# Substitutions in an antibody Fv modelled against UPF0235 protein DCQ77_11960

The target is UPF0235 protein DCQ77_11960 from Betaproteobacteria: MQFEPEQARILLYVQPGASSSEIVGLHDGALKLRVAAAAVDGKANTMVCHLIADAFALPRRCVKITVGAKSRRKTIIITPLDGEAAQKLEEMGKRYDKSS

The starting heavy and light chains, each numbered sequentially, are: VH: QVQLLQGGAGLLKPSETLSLTCAVYGGSFSDFDWSWIRQPPGKGLEWIGEIGGFGSTDYNPSLESRISISVDTSKNQVFLRVRFVTAADTAVYFCSGWKYDADTQEEIDIWGQGTMVTVSS VL: DIVMTQSPLSLPVTPGEPASISCRSSQSLLRKGGYTFLVWYLQKPGQAPHLLIYLASRRASGVPGRFSGSGSGTDFTLKISRVEVEDVGVYYCMQDLHFPDTFGQGTKLEIK

All structures and binding changes described here are computed predictions, not laboratory measurements.

Variant 1. Heavy Asp58Gly and light Gly33Trp/Gly34Leu are made in the starting design, which serves as the first template. Heavy Asp58 forms a hydrogen bond with target His50 and a salt bridge with target Arg60. In light CDR1, Gly33 bonds backbone to backbone with target Gly83, and Gly34 grazes target Asp82 and Gly83. The variant ranks far lower and is dropped. Its binding mode is too uncertain to show new contacts. Loss of the charge pair and the addition of hydrophobic bulk beside an acidic patch could both contribute.

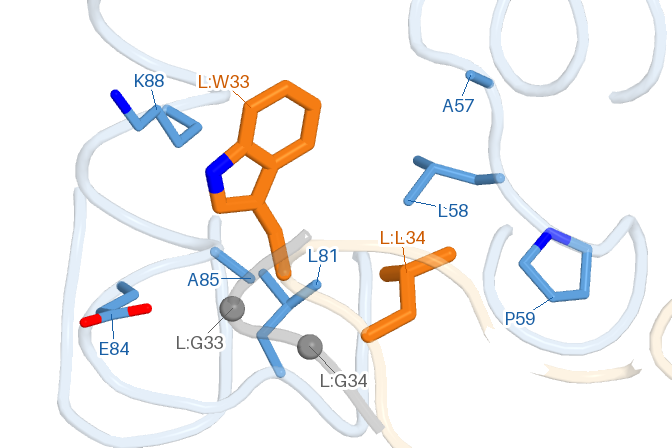
Light Gly33Trp/Gly34Leu near target Leu58, Leu81 and Glu84, with old side chains in gray, new ones in orange and target residues in blue. In every panel, a dashed line is a polar contact in that particular model; the text counts only contacts that most of the models share.

Variant 2. Light Arg31Thr/Lys32Asp replaces two basic CDR1 residues. Arg31 pairs with target Asp82, hydrogen-bonds to the backbone of target Ala57 and lies against target Leu58 and Glu84, while Lys32 bonds to Glu84 through its backbone. The pair is expected to hurt binding greatly, and the template stands. No reliable complex emerges. The loop loses two positive charges and gains a negative one opposite acidic residues, which probably disfavors docking.

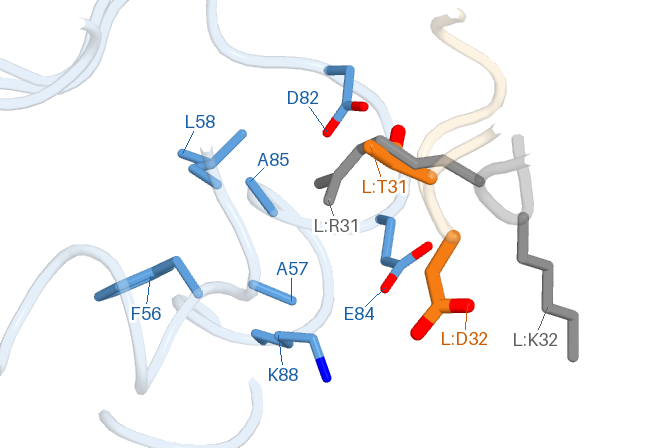
Light Arg31Thr/Lys32Asp overlaid on the template's pose, near target Ala57, Asp82 and Glu84.

Variant 3. Heavy Tyr100Phe is combined with light Gly33Leu. Tyr100, in heavy CDR3, rests on target Pro5, Thr79 and Pro80, and light Gly33 makes its main-chain bond to target Gly83. This combination ranks far below the template and is discarded. The Fv cannot be placed with any certainty. Phenylalanine keeps the ring but lacks the hydroxyl, and leucine puts a nonpolar group in polar surroundings; either may be responsible.

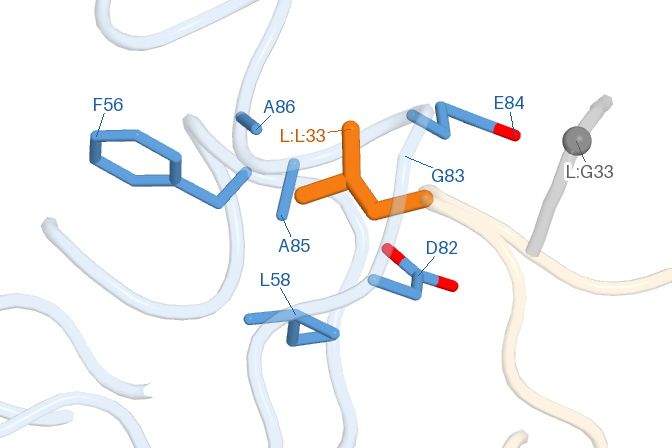
Light Gly33Leu overlaid on the template's pose, near target Asp82, Gly83 and Glu84.

Variant 4. The substitutions are heavy Gly55Asp and light Arg31Gly. Gly55, in heavy CDR2, only brushes target Gly42 and Thr46, whereas light Arg31 reaches both target Asp82 and the backbone of target Ala57. A much lower rank follows, so neither is kept. The docking is unresolved. Glycine can replace none of the arginine's side-chain interactions, making that the more obvious suspect, although the new aspartate may also be costly.

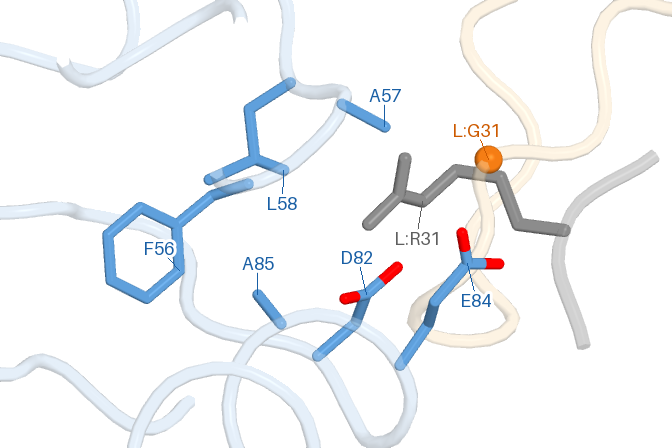
Light Arg31Gly overlaid on the template's pose, near target Ala57, Leu58, Asp82 and Glu84.

Variant 5. Heavy Tyr100Gly accompanies light Tyr35Phe/Phe99Tyr. Heavy Tyr100 and light Tyr35 both lie against target Pro80, with Tyr35 also touching target Asp82 and bonding to it through the backbone. Phe99, in light CDR3, leans on target Arg60. The set is expected to hurt substantially and is not retained. No dependable pose is obtained. Removing the whole ring at heavy 100 is the most drastic change, but its effect cannot be separated from the two hydroxyl changes.

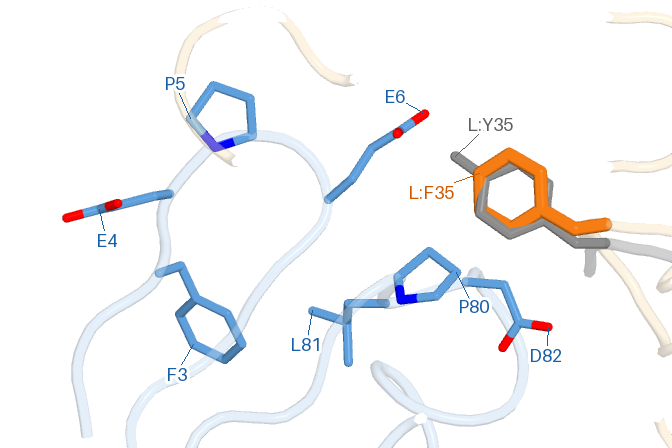
Light Tyr35Phe near target Glu6, Pro80 and Asp82.

Variant 6. Heavy Phe54Gly is paired with light Phe99Tyr. Phe54, in heavy CDR2, covers target Ile65 and Thr66, on a strand, and nearby Ala69; light Phe99 contacts target Arg60. The variant ranks lower, leaving the template unchanged. Its placement is uncertain. Glycine would give up a nonpolar contact, and the added hydroxyl at light 99 may fit poorly.

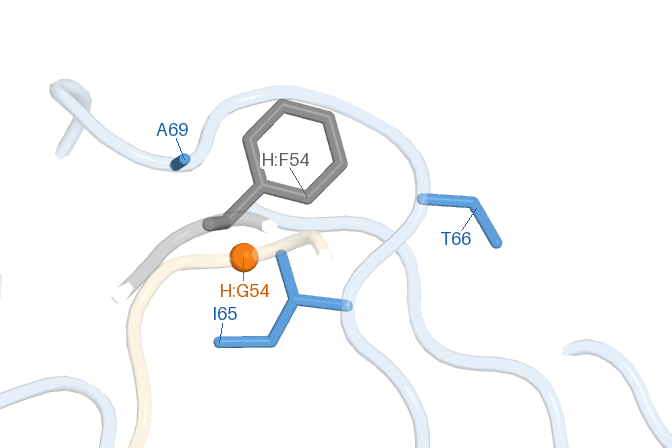
Heavy Phe54Gly near target Ile65, Thr66 and Ala69.

Variant 7. Heavy Gly52Arg/Thr57Tyr/Gln105Ile alters CDR2 and CDR3. Gly52 has no persistent target contact, Thr57 bonds through its backbone to target Thr46, and Gln105 lies against target Glu4 and Pro5. The variant ranks higher and becomes the template, with all three substitutions. Heavy Arg52 comes just within reach of target His50, Arg60, Arg61 and Val63, heavy Tyr57 keeps the backbone bond, and heavy Ile105 skims target Pro5 and Glu6. Light Phe37 gains contact with target Pro80. The larger CDR2 side chains may fill space at the interface, but these modest changes do not clearly explain the gain.

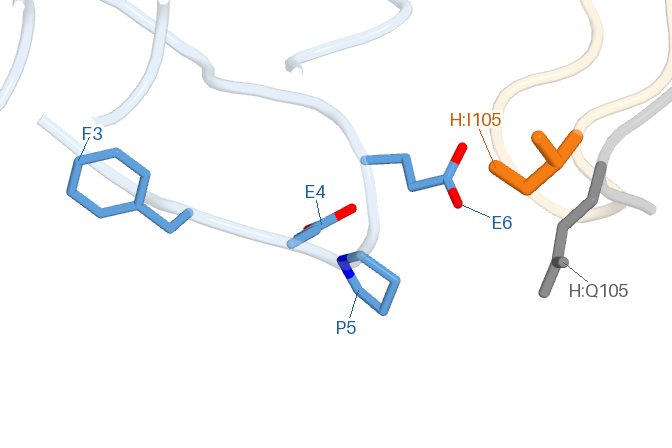
Heavy Gln105Ile near target Glu4, Pro5 and Glu6.

Variant 8. Heavy Tyr57Asn is tested with light Leu97Phe. Tyr57 makes the backbone bond to target Thr46, and Leu97, in light CDR3, sits on target Pro59. The rank is essentially unchanged, and the template is retained. Both new residues reproduce the old contacts. Elsewhere, heavy Arg52 settles against target Arg61, heavy Ser56 leaves target Thr46, and some backbone bonds shift. Tolerance is plausible, since a main-chain bond needs no particular side chain and either hydrophobic residue can cover a proline.

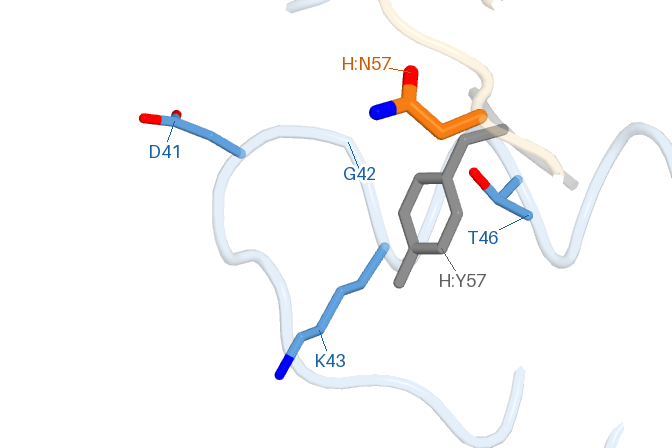
Heavy Tyr57Asn near target Gly42, Lys43 and Thr46.

Variant 9. Heavy Tyr57Thr restores the starting residue at the backbone contact with target Thr46, alongside light Arg31His/Asp96Asn. Light Arg31 forms a salt bridge with target Asp82, and Asp96, in light CDR3, forms one with target Arg61. These changes are expected to hurt badly and are set aside. The complex is poorly defined. Histidine is shorter than arginine and mostly uncharged, and asparagine is neutral, so the loss of both charge pairs is a likely cause.

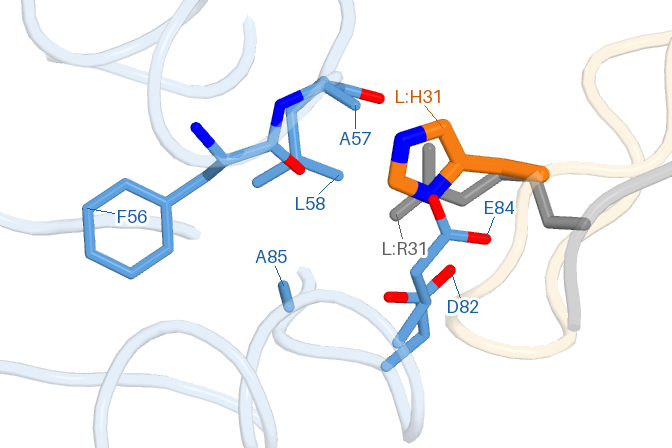
Light Arg31His overlaid on the template's pose, near target Ala57, Asp82 and Glu84.

Variant 10. Heavy Tyr100His joins light Gly34Ser/Tyr35Glu. Heavy Tyr100 rests on target Thr79 and Pro80, light Gly34 is at the fringe of target Asp82 and Gly83, and light Tyr35 lies against target Pro80 and Asp82. The variant falls far down the ranking and is not adopted. No trustworthy arrangement is found. Both rings on Pro80 become more polar residues, and the glutamate would face Asp82, suggesting poorer packing together with repulsion.

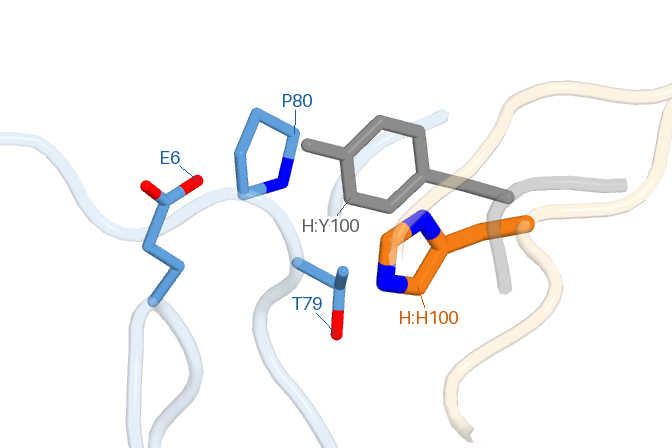
Heavy Tyr100His overlaid on the template's pose, near target Glu6, Thr79 and Pro80.

Variant 11. Heavy Phe54Ile/Ile105Gln is combined with light Gly33Asp. Heavy Phe54 covers target Ile65, Thr66 and Ala69 and bonds through its backbone to target Asn45. Heavy Ile105 lightly touches target Pro5 and Glu6, and light Gly33 bonds to the backbone of target Gly83. The result ranks far lower, and the template stays. Its contacts cannot be assigned. The aspartate may be repelled by target Asp82 and Glu84, and branched isoleucine may be a poor substitute for a flat ring.

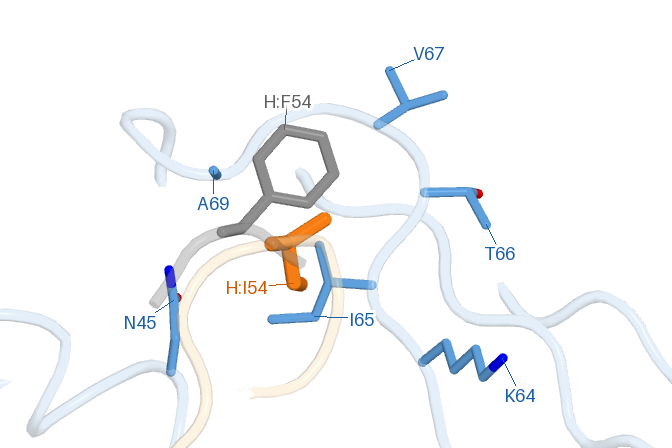
Heavy Phe54Ile overlaid on the template's pose, near target Asn45, Ile65, Thr66 and Ala69.

Variant 12. Heavy Ile105Gln is paired with light Gly33Lys. As before, Ile105 has marginal contact with target Pro5 and Glu6, and Gly33 has a main-chain bond to target Gly83. The pair is expected to help, and both pass into the new template. Light Lys33 bonds backbone to backbone with target Gly83 and Glu84. Heavy Gln105 lies against target Glu6, which also gains a hydrogen bond from heavy Tyr100. Light 33 evidently has room for a side chain, and a positive one may suit this acidic patch better than tryptophan, leucine or aspartate. However, the lysine shows no salt bridge, and neither substitution is tested alone.

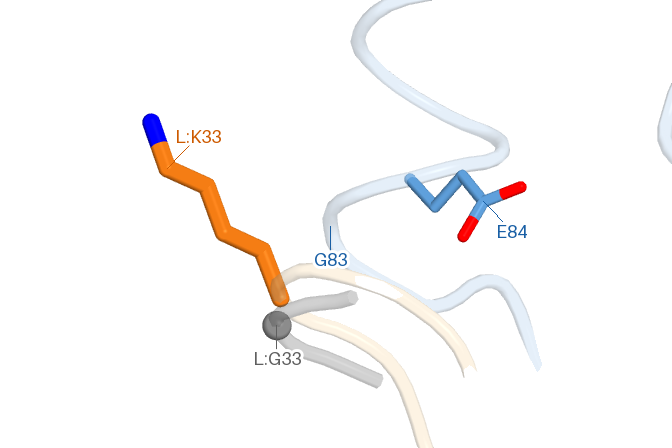
Light Gly33Lys near target Gly83 and Glu84.

Variant 13. Heavy Tyr57His/Tyr100Leu replaces two tyrosines. Tyr57 bonds through its backbone to target Thr46, while Tyr100 hydrogen-bonds to target Glu6 and lies against it and Pro80. The variant ranks below the template and is dropped. Heavy His57 preserves the backbone bond, but heavy Leu100 retains only the Pro80 contact. Light Arg31 and Lys33 lose bonds to the backbone of target Phe56 and Glu84, respectively. New links, from heavy Gln105 to target Thr79 and light Asp101 to target Arg61, apparently do not compensate. Leucine's inability to bond with Glu6 is a plausible cause.

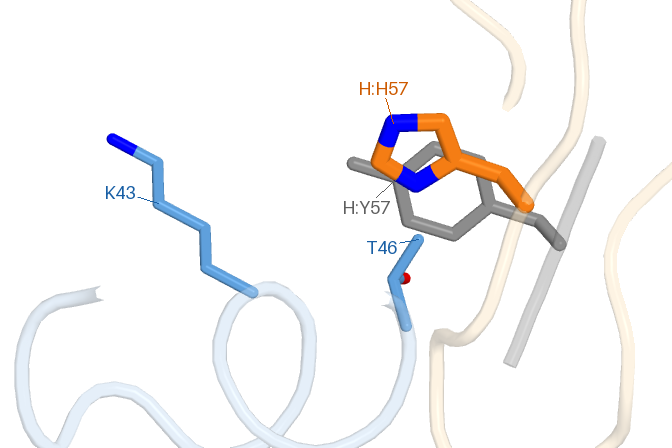
Heavy Tyr57His near target Lys43 and Thr46.

Variant 14. Heavy Trp98Asp and light Phe99Trp change both CDR3 loops. Trp98 lies against target Arg61 and Phe99 against target Arg60. Little change in binding is expected, so the template is kept. Heavy Asp98 has no lasting target contact, while light Trp99 still covers Arg60. Light Asp101 gains a salt bridge with Arg61, and light Leu97 loses contact with target Leu58. The heavy tryptophan may be dispensable, although opposing effects could be cancelling.

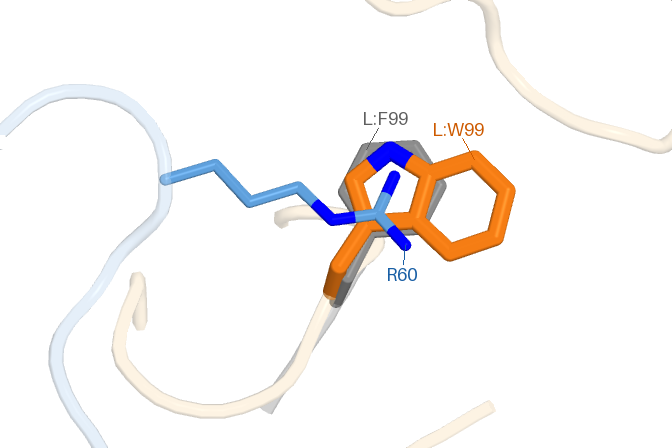
Light Phe99Trp beside target Arg60.

Variant 15. Light Arg31His/Tyr35Phe/Phe99Tyr is introduced. Arg31 pairs with target Asp82 and bonds to the backbone of target Phe56 and Ala57. Tyr35 hydrogen-bonds to target Glu6 and rests on target Pro80 and Asp82, and Phe99 contacts target Arg60. The variant ranks far lower and is discarded. The model settles on no clear binding mode. Loss of the arginine again offers an explanation, though Phe99Tyr also recurs among the lower-ranked variants.

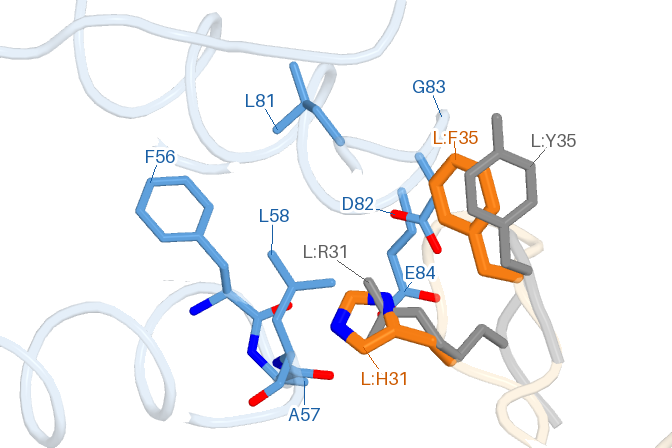
Light Arg31His/Tyr35Phe overlaid on the template's pose, near target Phe56, Ala57, Asp82 and Glu84.

Variant 16. Heavy Asp33Asn is paired with light Tyr35Phe. Asp33, in heavy CDR1, forms a salt bridge with target Lys64, and light Tyr35 hydrogen-bonds to target Glu6 while lying against it, Pro80 and Asp82. The variant ranks higher and replaces the template. Heavy Asn33 hydrogen-bonds to both target Lys64 and the backbone of target Arg61. Light Phe35 gives up the Glu6 hydrogen bond but keeps the other contacts, and heavy Arg52 and Trp98 gain packing on target Arg60 and Pro80, respectively. An amide can donate as well as accept hydrogen bonds, which may suit heavy 33. The result also suggests that Tyr35Phe alone does not account for variants 5 and 15.

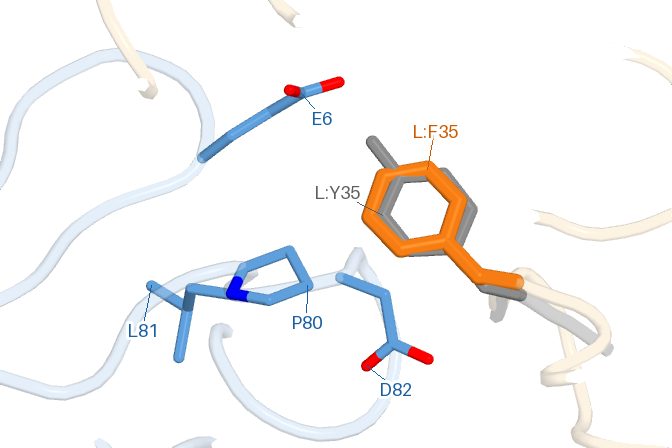
Light Tyr35Phe near target Glu6, Pro80 and Asp82.

Variant 17. Light Arg31Tyr/Arg58Met replaces an arginine in each of CDR1 and CDR2. Arg31 forms salt bridges with target Asp82 and Glu84 and bonds to the backbone of target Ala57; Arg58 pairs with target Glu6. The change is expected to hurt severely and is not kept. No credible pose results. Both replacements are neutral, so the light chain probably loses much of its attraction to the acidic face.

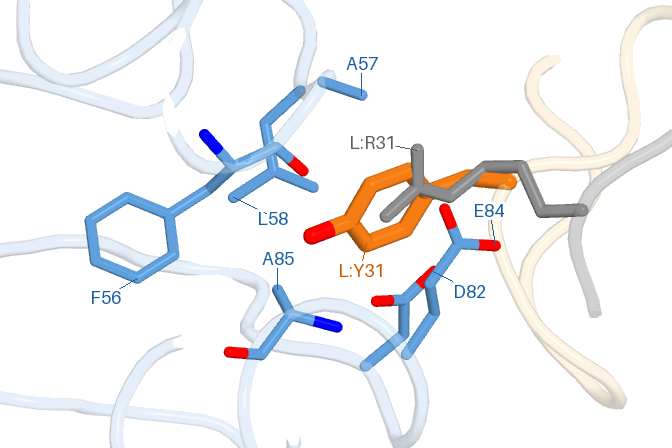
Light Arg31Tyr overlaid on the template's pose, near target Ala57, Asp82 and Glu84.

Variant 16 is the best design overall and ranks far above the start, with a confidently predicted interface. It carries heavy Asp33Asn/Gly52Arg/Thr57Tyr and light Gly33Lys/Tyr35Phe, with heavy 105 back at glutamine.

Its sequences are: VH: QVQLLQGGAGLLKPSETLSLTCAVYGGSFSDFNWSWIRQPPGKGLEWIGEIRGFGSYDYNPSLESRISISVDTSKNQVFLRVRFVTAADTAVYFCSGWKYDADTQEEIDIWGQGTMVTVSS VL: DIVMTQSPLSLPVTPGEPASISCRSSQSLLRKKGFTFLVWYLQKPGQAPHLLIYLASRRASGVPGRFSGSGSGTDFTLKISRVEVEDVGVYYCMQDLHFPDTFGQGTKLEIK

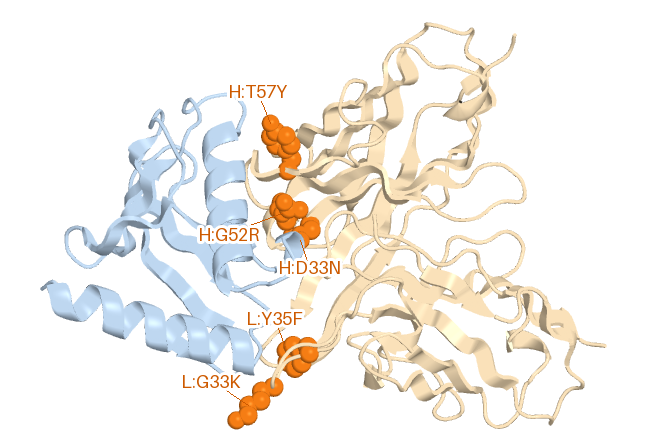
The final complex, with the target in pale blue, the binder in pale orange and side chains that differ from the start as orange spheres.

The predictions favor a binder that matches two oppositely charged regions of this target, although every variant combines substitutions and individual preferences remain inferences. The acidic region, target Glu6, Asp82 and Glu84, is best met by basic residues: arginine at light 31 and 58 and lysine at light 32 and 33. Light Arg31 has the strongest support, since every variant replacing it ranks far lower. The basic region, target Arg60 and Arg61, is met by carboxylates at heavy 50, heavy 58 and light 96, with asparagine at heavy 33 linking the Arg61 backbone to target Lys64.

The favored packing is largely aromatic. Tyrosine at heavy 100 covers target Pro80 and bonds to target Glu6, phenylalanines at light 35 and 37 also meet Pro80, and phenylalanine or tryptophan at light 99 lies on target Arg60. Heavy 57 and light 97 appear more tolerant. The predictions argue against acidic residues in light CDR1, hydrophobic ones at light 33, removal of the salt bridges and replacement of heavy Tyr100. Tyrosine at light 99 and replacements of heavy Phe54 also occur only in lower-ranked variants, though Phe54 is not among the final design's contacts.